Scientist: What surface does the binder cover on this target, the single-stranded DNA-binding protein from Holdemanella porci?

Colleague: Mostly a face of beta strands and some adjoining loops, where aromatic and aliphatic side chains lie among polar and charged ones.

Scientist: Here is the target: MINRVILVGRLTKNPEIRKTPNGASICKFTLAVSRKVKAQGQPDADFISCVAWNKTADLMYQYLKKGSLIGIDGRLQTGKFTNNNGETIYTCDVMVESLQFLDKKEEAQNNDVNQEREMSYSEGGYPQW

And here is the starting design, a 63-residue minibinder that meets it with two helices: SSEEEEDEEYEEWFQEMWALLEGMLEDGDGMSPQERAEVKEMMEMMMAEYEAFKAKRAARKAQ

Predicted starting complex, target first:
């Protein structure tokens, strides 16, 4: 059945990663997705729980930080757990399948508007994404 | 305190991550045997970390 989520947003925190001894990696993160129309009494963004595995998780940890702008393509995964009071808590996460880095270098002026910076990543090929 | 905030953040993270991984094992269509093993390994490692976290937290409270 169709299950697809496409989002553009910014990381709310620096990525944190977990790795197993056999090399599996996971990164759970929250994406802030700005709302087009602001509603009174509501936040300006939606905060979407996401998870990435293996190569994608590694790239996030290596290249991204709080505030980084990314595009993701994935699917929803629901879950649930029972809390200490016996209540069922339902969860919903975006399982990332593709990630695209959307930041320009730095915003406004950490000041690498010249060609130097772009030339530096051409020496070994693409950025890791 | 900042220590309490970190503990609460970790607890929340753990509960949410555990629910995600359990859901993948129960409802994850199309996972290969290797992918299932990776999820199980992650869960085992996370549970060991969580048990250690709880023990350290209890020791700090007991002082």
């Amino acid at each position: 059945m169709i299950n697809r989520v496409i989002l553009v947003g910014r990381l709310t925190k620096n990525p944190e990663i977990r790795k197993t001894p056999n090399g599996a990696s996971i990164c759970k993160f929250t994406l802030a997705v700005s709302r087009k129309v602001k509603a009174q009494g509501q936040p300006d963004a939606d905060f979407i729980s996401c998870v990435a595995w293996n190569k994608t998780a590694d790239l996030m940890y290596q290249y991204l930080k709080k505030g980084s702008l990314i595009g993701i393509d994935g699917r929803l995964q629901t879950g649930k757990f029972t809390n200490n009071n016996g209540e069922t808590i339902y969860t919903c996460d975006v399982m990332v399948e593709s990630l695209q880095f959307l930041d320009k270098k730095e915003e406004a002026q950490n000041n690498d508007v010249n060609q130097e910076r772009e030339m530096s990543y051409s020496e070994g090929g693409y950025p890791q994404w | 305190s900042s220590e309490e905030e970190e503990d609460e953040e970790y607890e929340e993270w753990f509960q949410e991550m555990w629910a995600l991984l359990e859901g993948m094992l129960e409802d994850g269509d199309g996972m290969s045997p290797q992918e299932r093993a990776e999820v199980k390994e992650m869960m085992e490692m996370m549970m060991a970390e969580y048990e250690a976290f709880k023990a350290k937290r209890a020791a700090r409270k007991a002082q």

Colleague: Every structure and outcome here is computed, with no affinity measured. Swaps are always in the binder, and each mutant is compared with the best design so far.

Scientist: What happens with asparagine in place of Gln15 and arginine in place of Glu38?

Colleague: Predicted affinity decreases sharply. Originally, Gln15 rests on target Phe81, while Glu38 touches target Ala24 and hydrogen-bonds to Asn54. The mutant has no reliable pose, and either swap could be responsible.

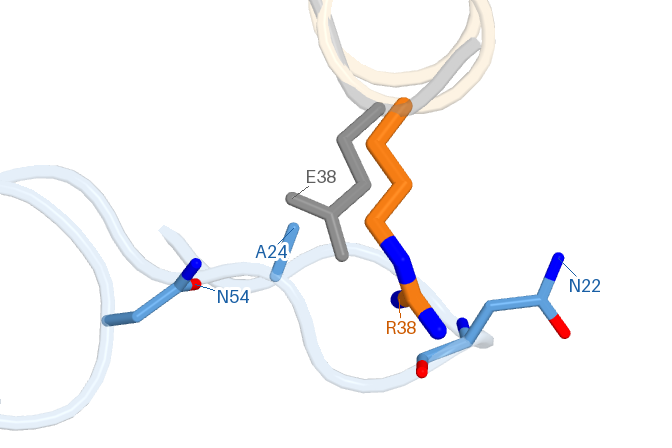
Arginine in place of Glu38, overlaid on the earlier pose near target Asn22, Ala24 and Asn54, with the old side chain gray, the new one orange and target residues blue. These views use one predicted model apiece and draw its polar contacts as dashes; the text counts only contacts that most of the models share.

Scientist: And proline in place of Leu21?

Colleague: It is a far poorer predicted binder, with no dependable pose. Leu21, in the first helix, lies against target Trp53. Proline probably disrupts that hydrophobic contact and, lacking a backbone amide hydrogen, the helix too.

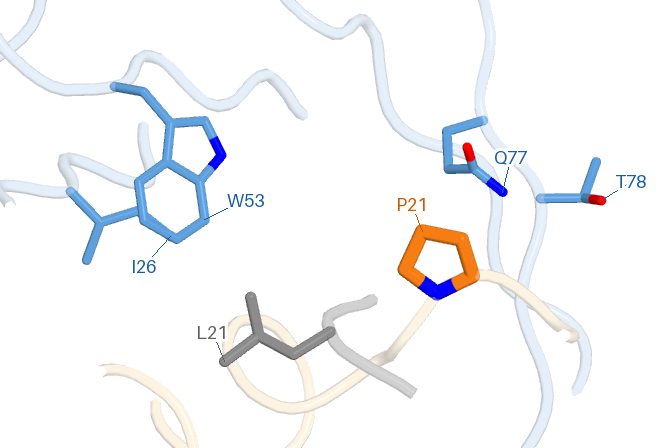
Proline in place of Leu21, overlaid on the earlier pose near target Ile26 and Trp53.

Scientist: What about tyrosine in place of Gln15 with serine in place of Met42?

Colleague: The pair is expected to reduce affinity greatly, and the placement becomes uncertain. Gln15 meets target Phe81, while Met42, in the second helix, nestles among target Arg18, Thr20, Ala24, Ser25, Ile26 and Trp53. Small, polar serine could hardly fill that space, though this mutant cannot separate the swaps.

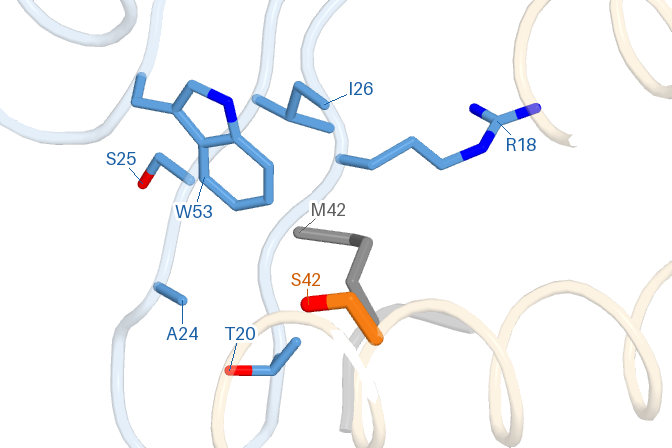
Serine in place of Met42, overlaid on the earlier pose near target Arg18, Thr20, Ile26 and Trp53.

Scientist: How about aspartate in place of Glu9 and arginine in place of Glu49?

Colleague: Together they are predicted to be very damaging, leaving no trustworthy pose. Glu9 has no lasting target contact, but Glu49 forms a salt bridge with target Arg18, making that charge reversal the likelier cause.

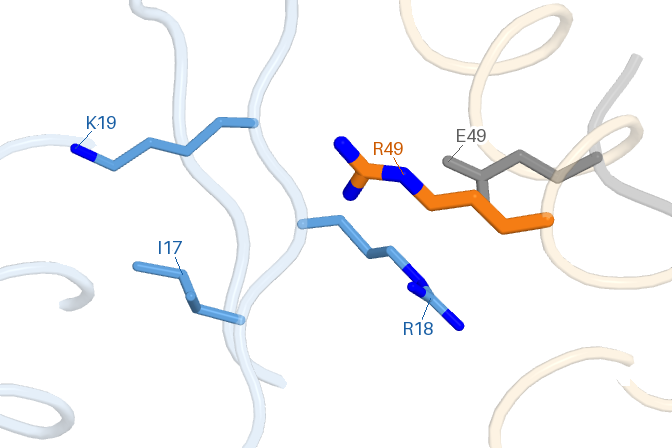
Arginine in place of Glu49, near target Ile17, Arg18 and Lys19.

Scientist: Suppose we take arginine in place of Glu16 and lysine in place of Glu41.

Colleague: Predicted affinity falls steeply. Glu16 pairs with target Lys28, and Glu41 hydrogen-bonds to target Thr20 and Asn22. Positive side chains could spoil either arrangement, but without a credible pose the cause stays open.

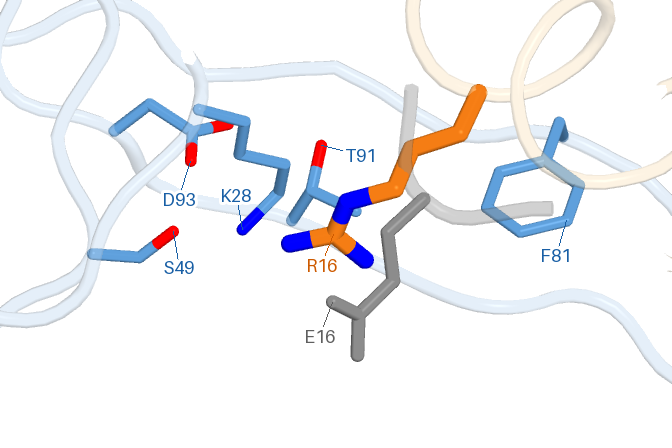
Arginine in place of Glu16, near target Lys28, Phe81, Thr91 and Asp93.

Scientist: And arginine in place of Glu49 alone?

Colleague: This is a much poorer predicted binder, again without a reliable pose. The swap is therefore sufficient without the change at Glu9, presumably because attraction to target Arg18 becomes repulsion.

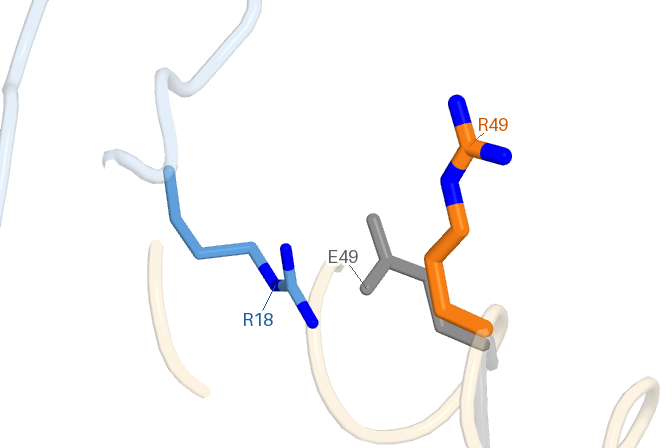
Arginine in place of Glu49, overlaid on the earlier pose beside target Arg18.

Scientist: What does glutamate in place of Met45 do?

Colleague: It is expected to reduce affinity severely, and no convincing pose emerges. Met45 lies against target Lys19 and Thr20. Despite that lysine's charge, the spot seems to favor nonpolar packing over a carboxylate.

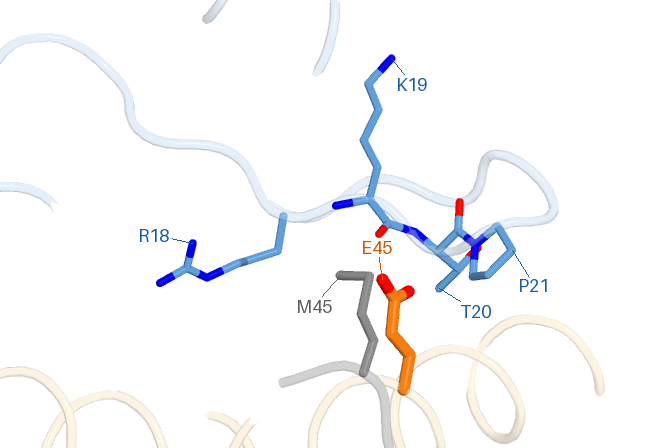
Glutamate in place of Met45, near target Arg18, Lys19 and Thr20.

Scientist: What about tyrosine in place of Gln15 with glutamine in place of Glu38?

Colleague: Predicted affinity increases, and this becomes the best design so far. Tyr15 keeps the contact with target Phe81, now plausibly ring against ring. Gln38 still touches target Ala24 and adds Trp129, though the hydrogen bond to Asn54 is absent here. Binder Ala19 also reaches target Lys80, and binder Gly23 makes a backbone hydrogen bond to target Gln77. Neither swap can take sole credit, but Tyr15 working here points toward serine as the trouble in its earlier pairing.

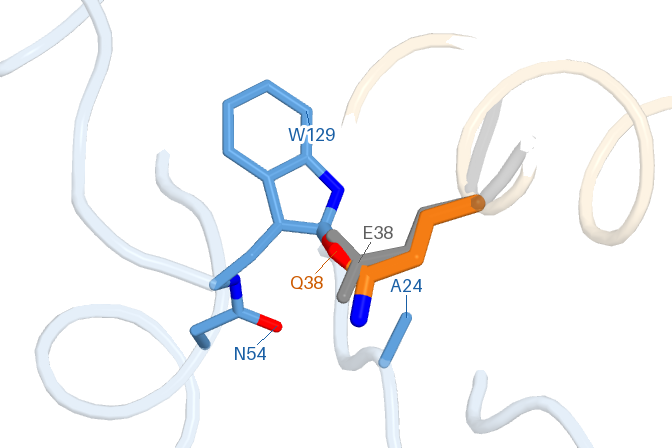
Glutamine in place of Glu38, near target Ala24, Asn54 and Trp129.

Scientist: On that design, how does methionine in place of Trp18 fare?

Colleague: It is a far better predicted binder, so Met18 joins Tyr15 and Gln38 in the best design so far. Trp18 has no consistent target contact, whereas Met18 settles against target Phe81. Binder Tyr15 extends to target Asn83 and Ile89, and binder Glu16 meets target Thr91, although binder Leu20 leaves target Gln77. A slimmer, flexible side chain may let the first helix seat more closely.

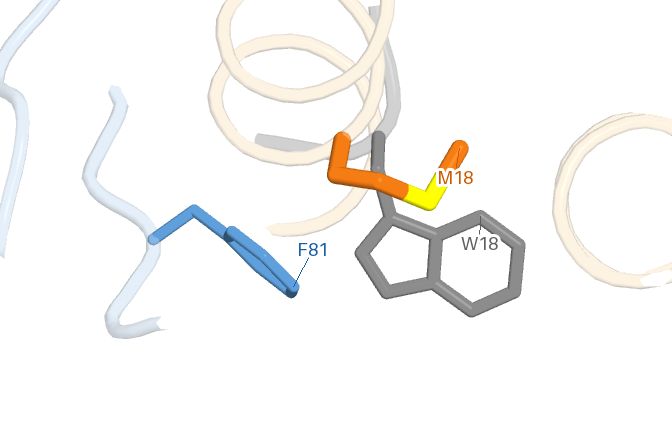
Methionine in place of Trp18, beside target Phe81.

Scientist: And lysine in place of Met47?

Colleague: It is predicted to be tolerated, with essentially no change, and Met47 stays. Neither side chain steadily touches the target from this second-helix position, which probably explains the indifference.

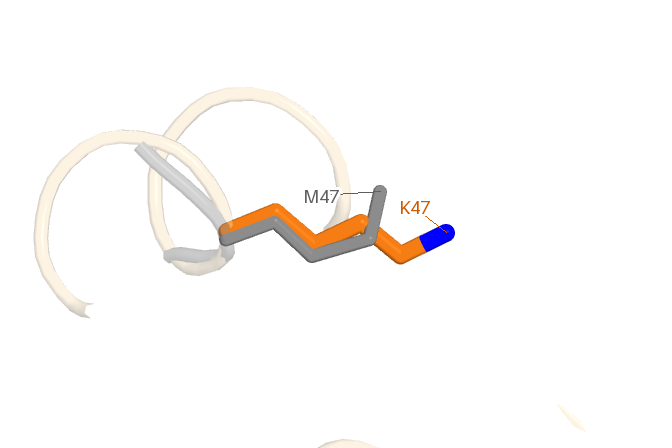
Lysine in place of Met47, with no target residue close enough to draw.

Scientist: How about methionine in place of Leu21 and phenylalanine in place of Met42?

Colleague: Predicted affinity decreases. Met21 keeps leucine's contact with target Trp53. Phe42 retains target Arg18, Thr20 and Ile26 but loses Ala24, Ser25 and Trp53, and binder Glu41 loses its bond to the backbone of target Asn22. A rigid ring may fit less well than methionine, although the other swap could contribute.

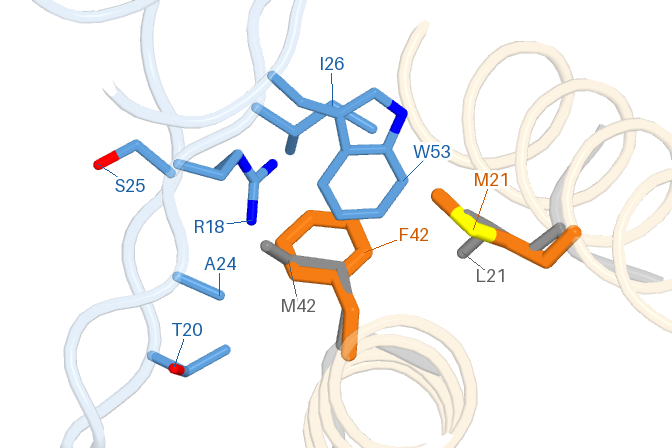
Phenylalanine in place of Met42 and methionine in place of Leu21, near target Arg18, Thr20, Ile26 and Trp53.

Scientist: What comes of threonine in place of Glu41?

Colleague: It is expected to reduce affinity. Glu41 hydrogen-bonds to target Thr20 and Asn22, including the latter's backbone. Threonine merely rests on Thr20, apparently too short to make those bonds.

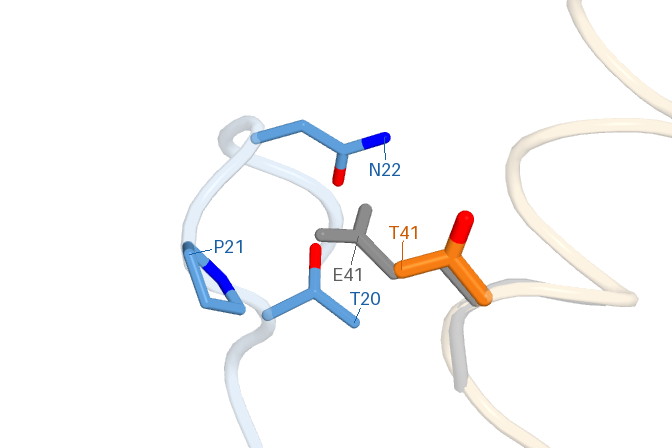
Threonine in place of Glu41, near target Thr20, Pro21 and Asn22.

Scientist: And serine in place of Ala19?

Colleague: That is predicted to be highly damaging. Ala19 tucks against target Lys80, Phe81 and Thr91. Serine trades this packing for a hydrogen bond to the Lys80 backbone, and the pose shifts, with binder Tyr15 losing target Asn83 and Ile89. The new bond seems a poor exchange for a snug fit.

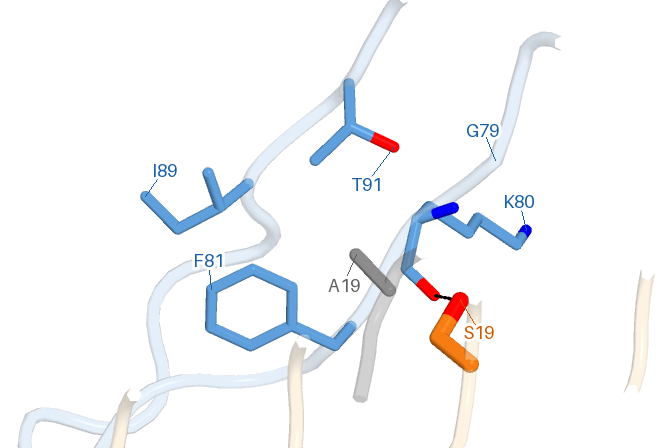
Serine in place of Ala19, near target Lys80, Phe81 and Thr91.

Scientist: What about methionine in place of Tyr15 with leucine in place of Met24?

Colleague: The mutant is a much poorer predicted binder. Leu24 preserves methionine's contacts with target Trp53, Gln77 and Met95. Met15 holds target Phe81 but loses Asn83 and Ile89, and binder Met18 slips off Phe81. That suggests the broad tyrosine ring matters, without clearing the leucine.

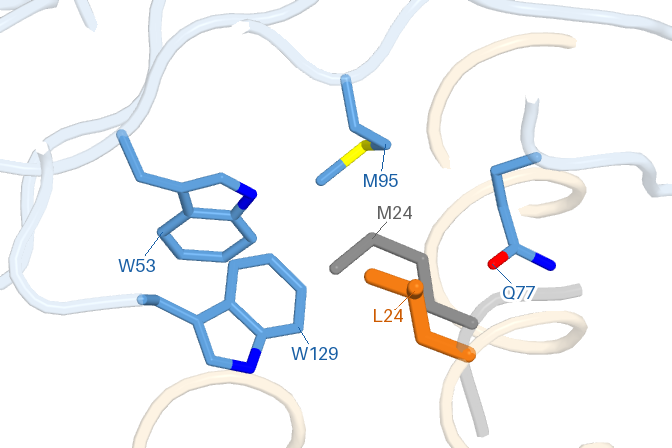
Leucine in place of Met24, near target Trp53, Gln77 and Met95.

Scientist: How does phenylalanine in place of Met17 compare?

Colleague: Predicted affinity goes down. Both side chains touch target Ile26 and Lys28, so the local contacts do not explain it. However, binder Met42 loses target Ala24 and Ser25, and binder Met45 loses target Thr20. Perhaps the ring nudges the second helix.

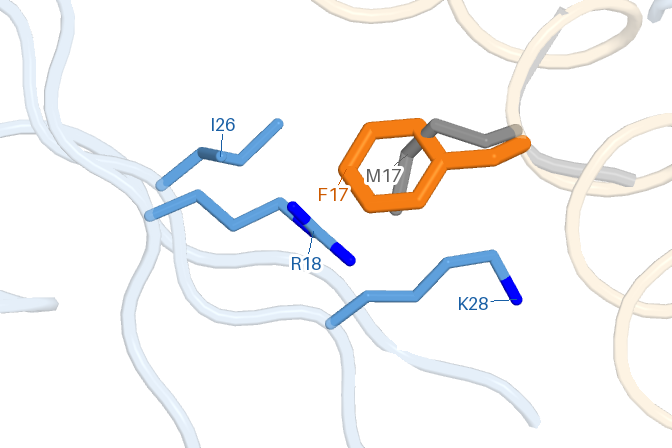
Phenylalanine in place of Met17, near target Arg18, Ile26 and Lys28.

Scientist: And threonine in place of Ala19?

Colleague: It is expected to reduce affinity greatly. Threonine touches target Gly79 and Lys80 but gives up alanine's contacts with Phe81 and Thr91. As with serine, binder Tyr15 loses target Asn83 and Ile89. This spot seems to accept little beyond a methyl group.

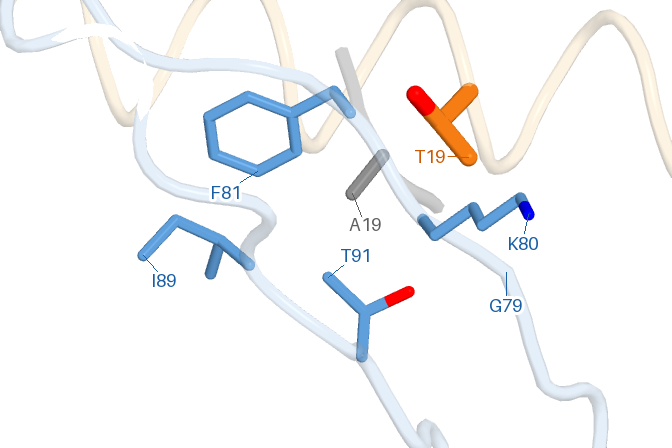
Threonine in place of Ala19, near target Gly79, Lys80, Phe81 and Thr91.

Scientist: What happens with leucine in place of Glu41?

Colleague: Predicted affinity drops sharply. Leucine touches target Asn22 but cannot supply glutamate's hydrogen bonds to it or to Thr20. Binder Gln38 also loses a bond to target Asn54, which it does make in the best design so far. Taken with threonine, this suggests the position needs both reach and hydrogen-bond acceptors.

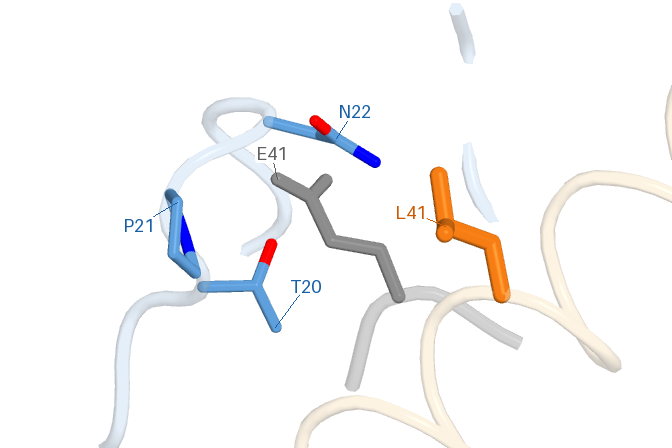
Leucine in place of Glu41, near target Thr20, Pro21 and Asn22.

Scientist: And leucine in place of Met24 with lysine in place of Gln38?

Colleague: The combination is predicted to be very damaging. Leu24 keeps target Gln77 and Met95 but exchanges Trp53 for Tyr126. Lys38 keeps target Trp129 while losing Ala24 and the bond to Asn54. The pose shifts, and binder Val39 also leaves target Trp53. Neither swap appears alone, so their shares are unclear.

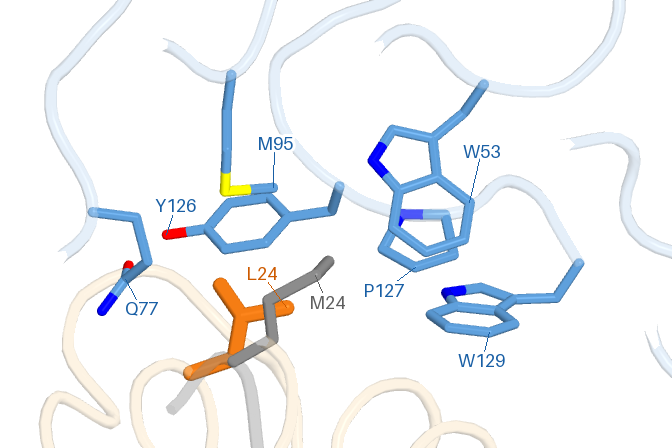
Leucine in place of Met24, near target Trp53, Gln77, Met95 and Tyr126.

Scientist: Which design comes out best overall?

Colleague: The one carrying Tyr15, Met18 and Gln38, a far better predicted binder than the start, with a confidently modelled interface: SSEEEEDEEYEEWFYEMMALLEGMLEDGDGMSPQERAQVKEMMEMMMAEYEAFKAKRAARKAQ

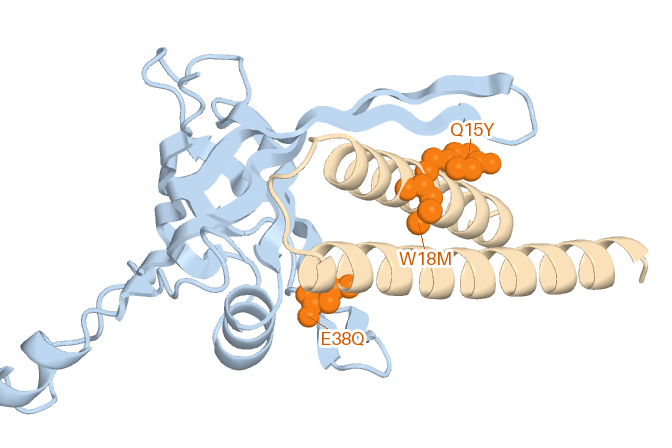
The whole final complex, with the target pale blue, the binder pale orange and side chains that differ from the start as orange spheres.

Scientist: So what does this target want from a binder?

Colleague: The predictions favor close packing around two target aromatics. Around Phe81, the first helix does best with tyrosine at 15, flexible methionine at 18 and tiny alanine at 19. Around Trp53, the binder presents nonpolar Leu21, Met24, Val39 and Met42, with Met17 and Met45 covering neighboring strand surface.

On the polar side, they favor binder Glu41 for hydrogen bonds to target Thr20 and Asn22, and binder Glu49 opposite target Arg18. Glutamine suits position 38, though its benefit is seen only alongside Tyr15.

They argue against proline at 21, serine or threonine at 19, threonine or leucine at 41, glutamate at 45, arginine at 49, tryptophan at 18 and phenylalanine at 17. From paired swaps, and so less certainly, they also discourage replacing Met24 or Met42, or putting a positive charge at 16, 38 or 41.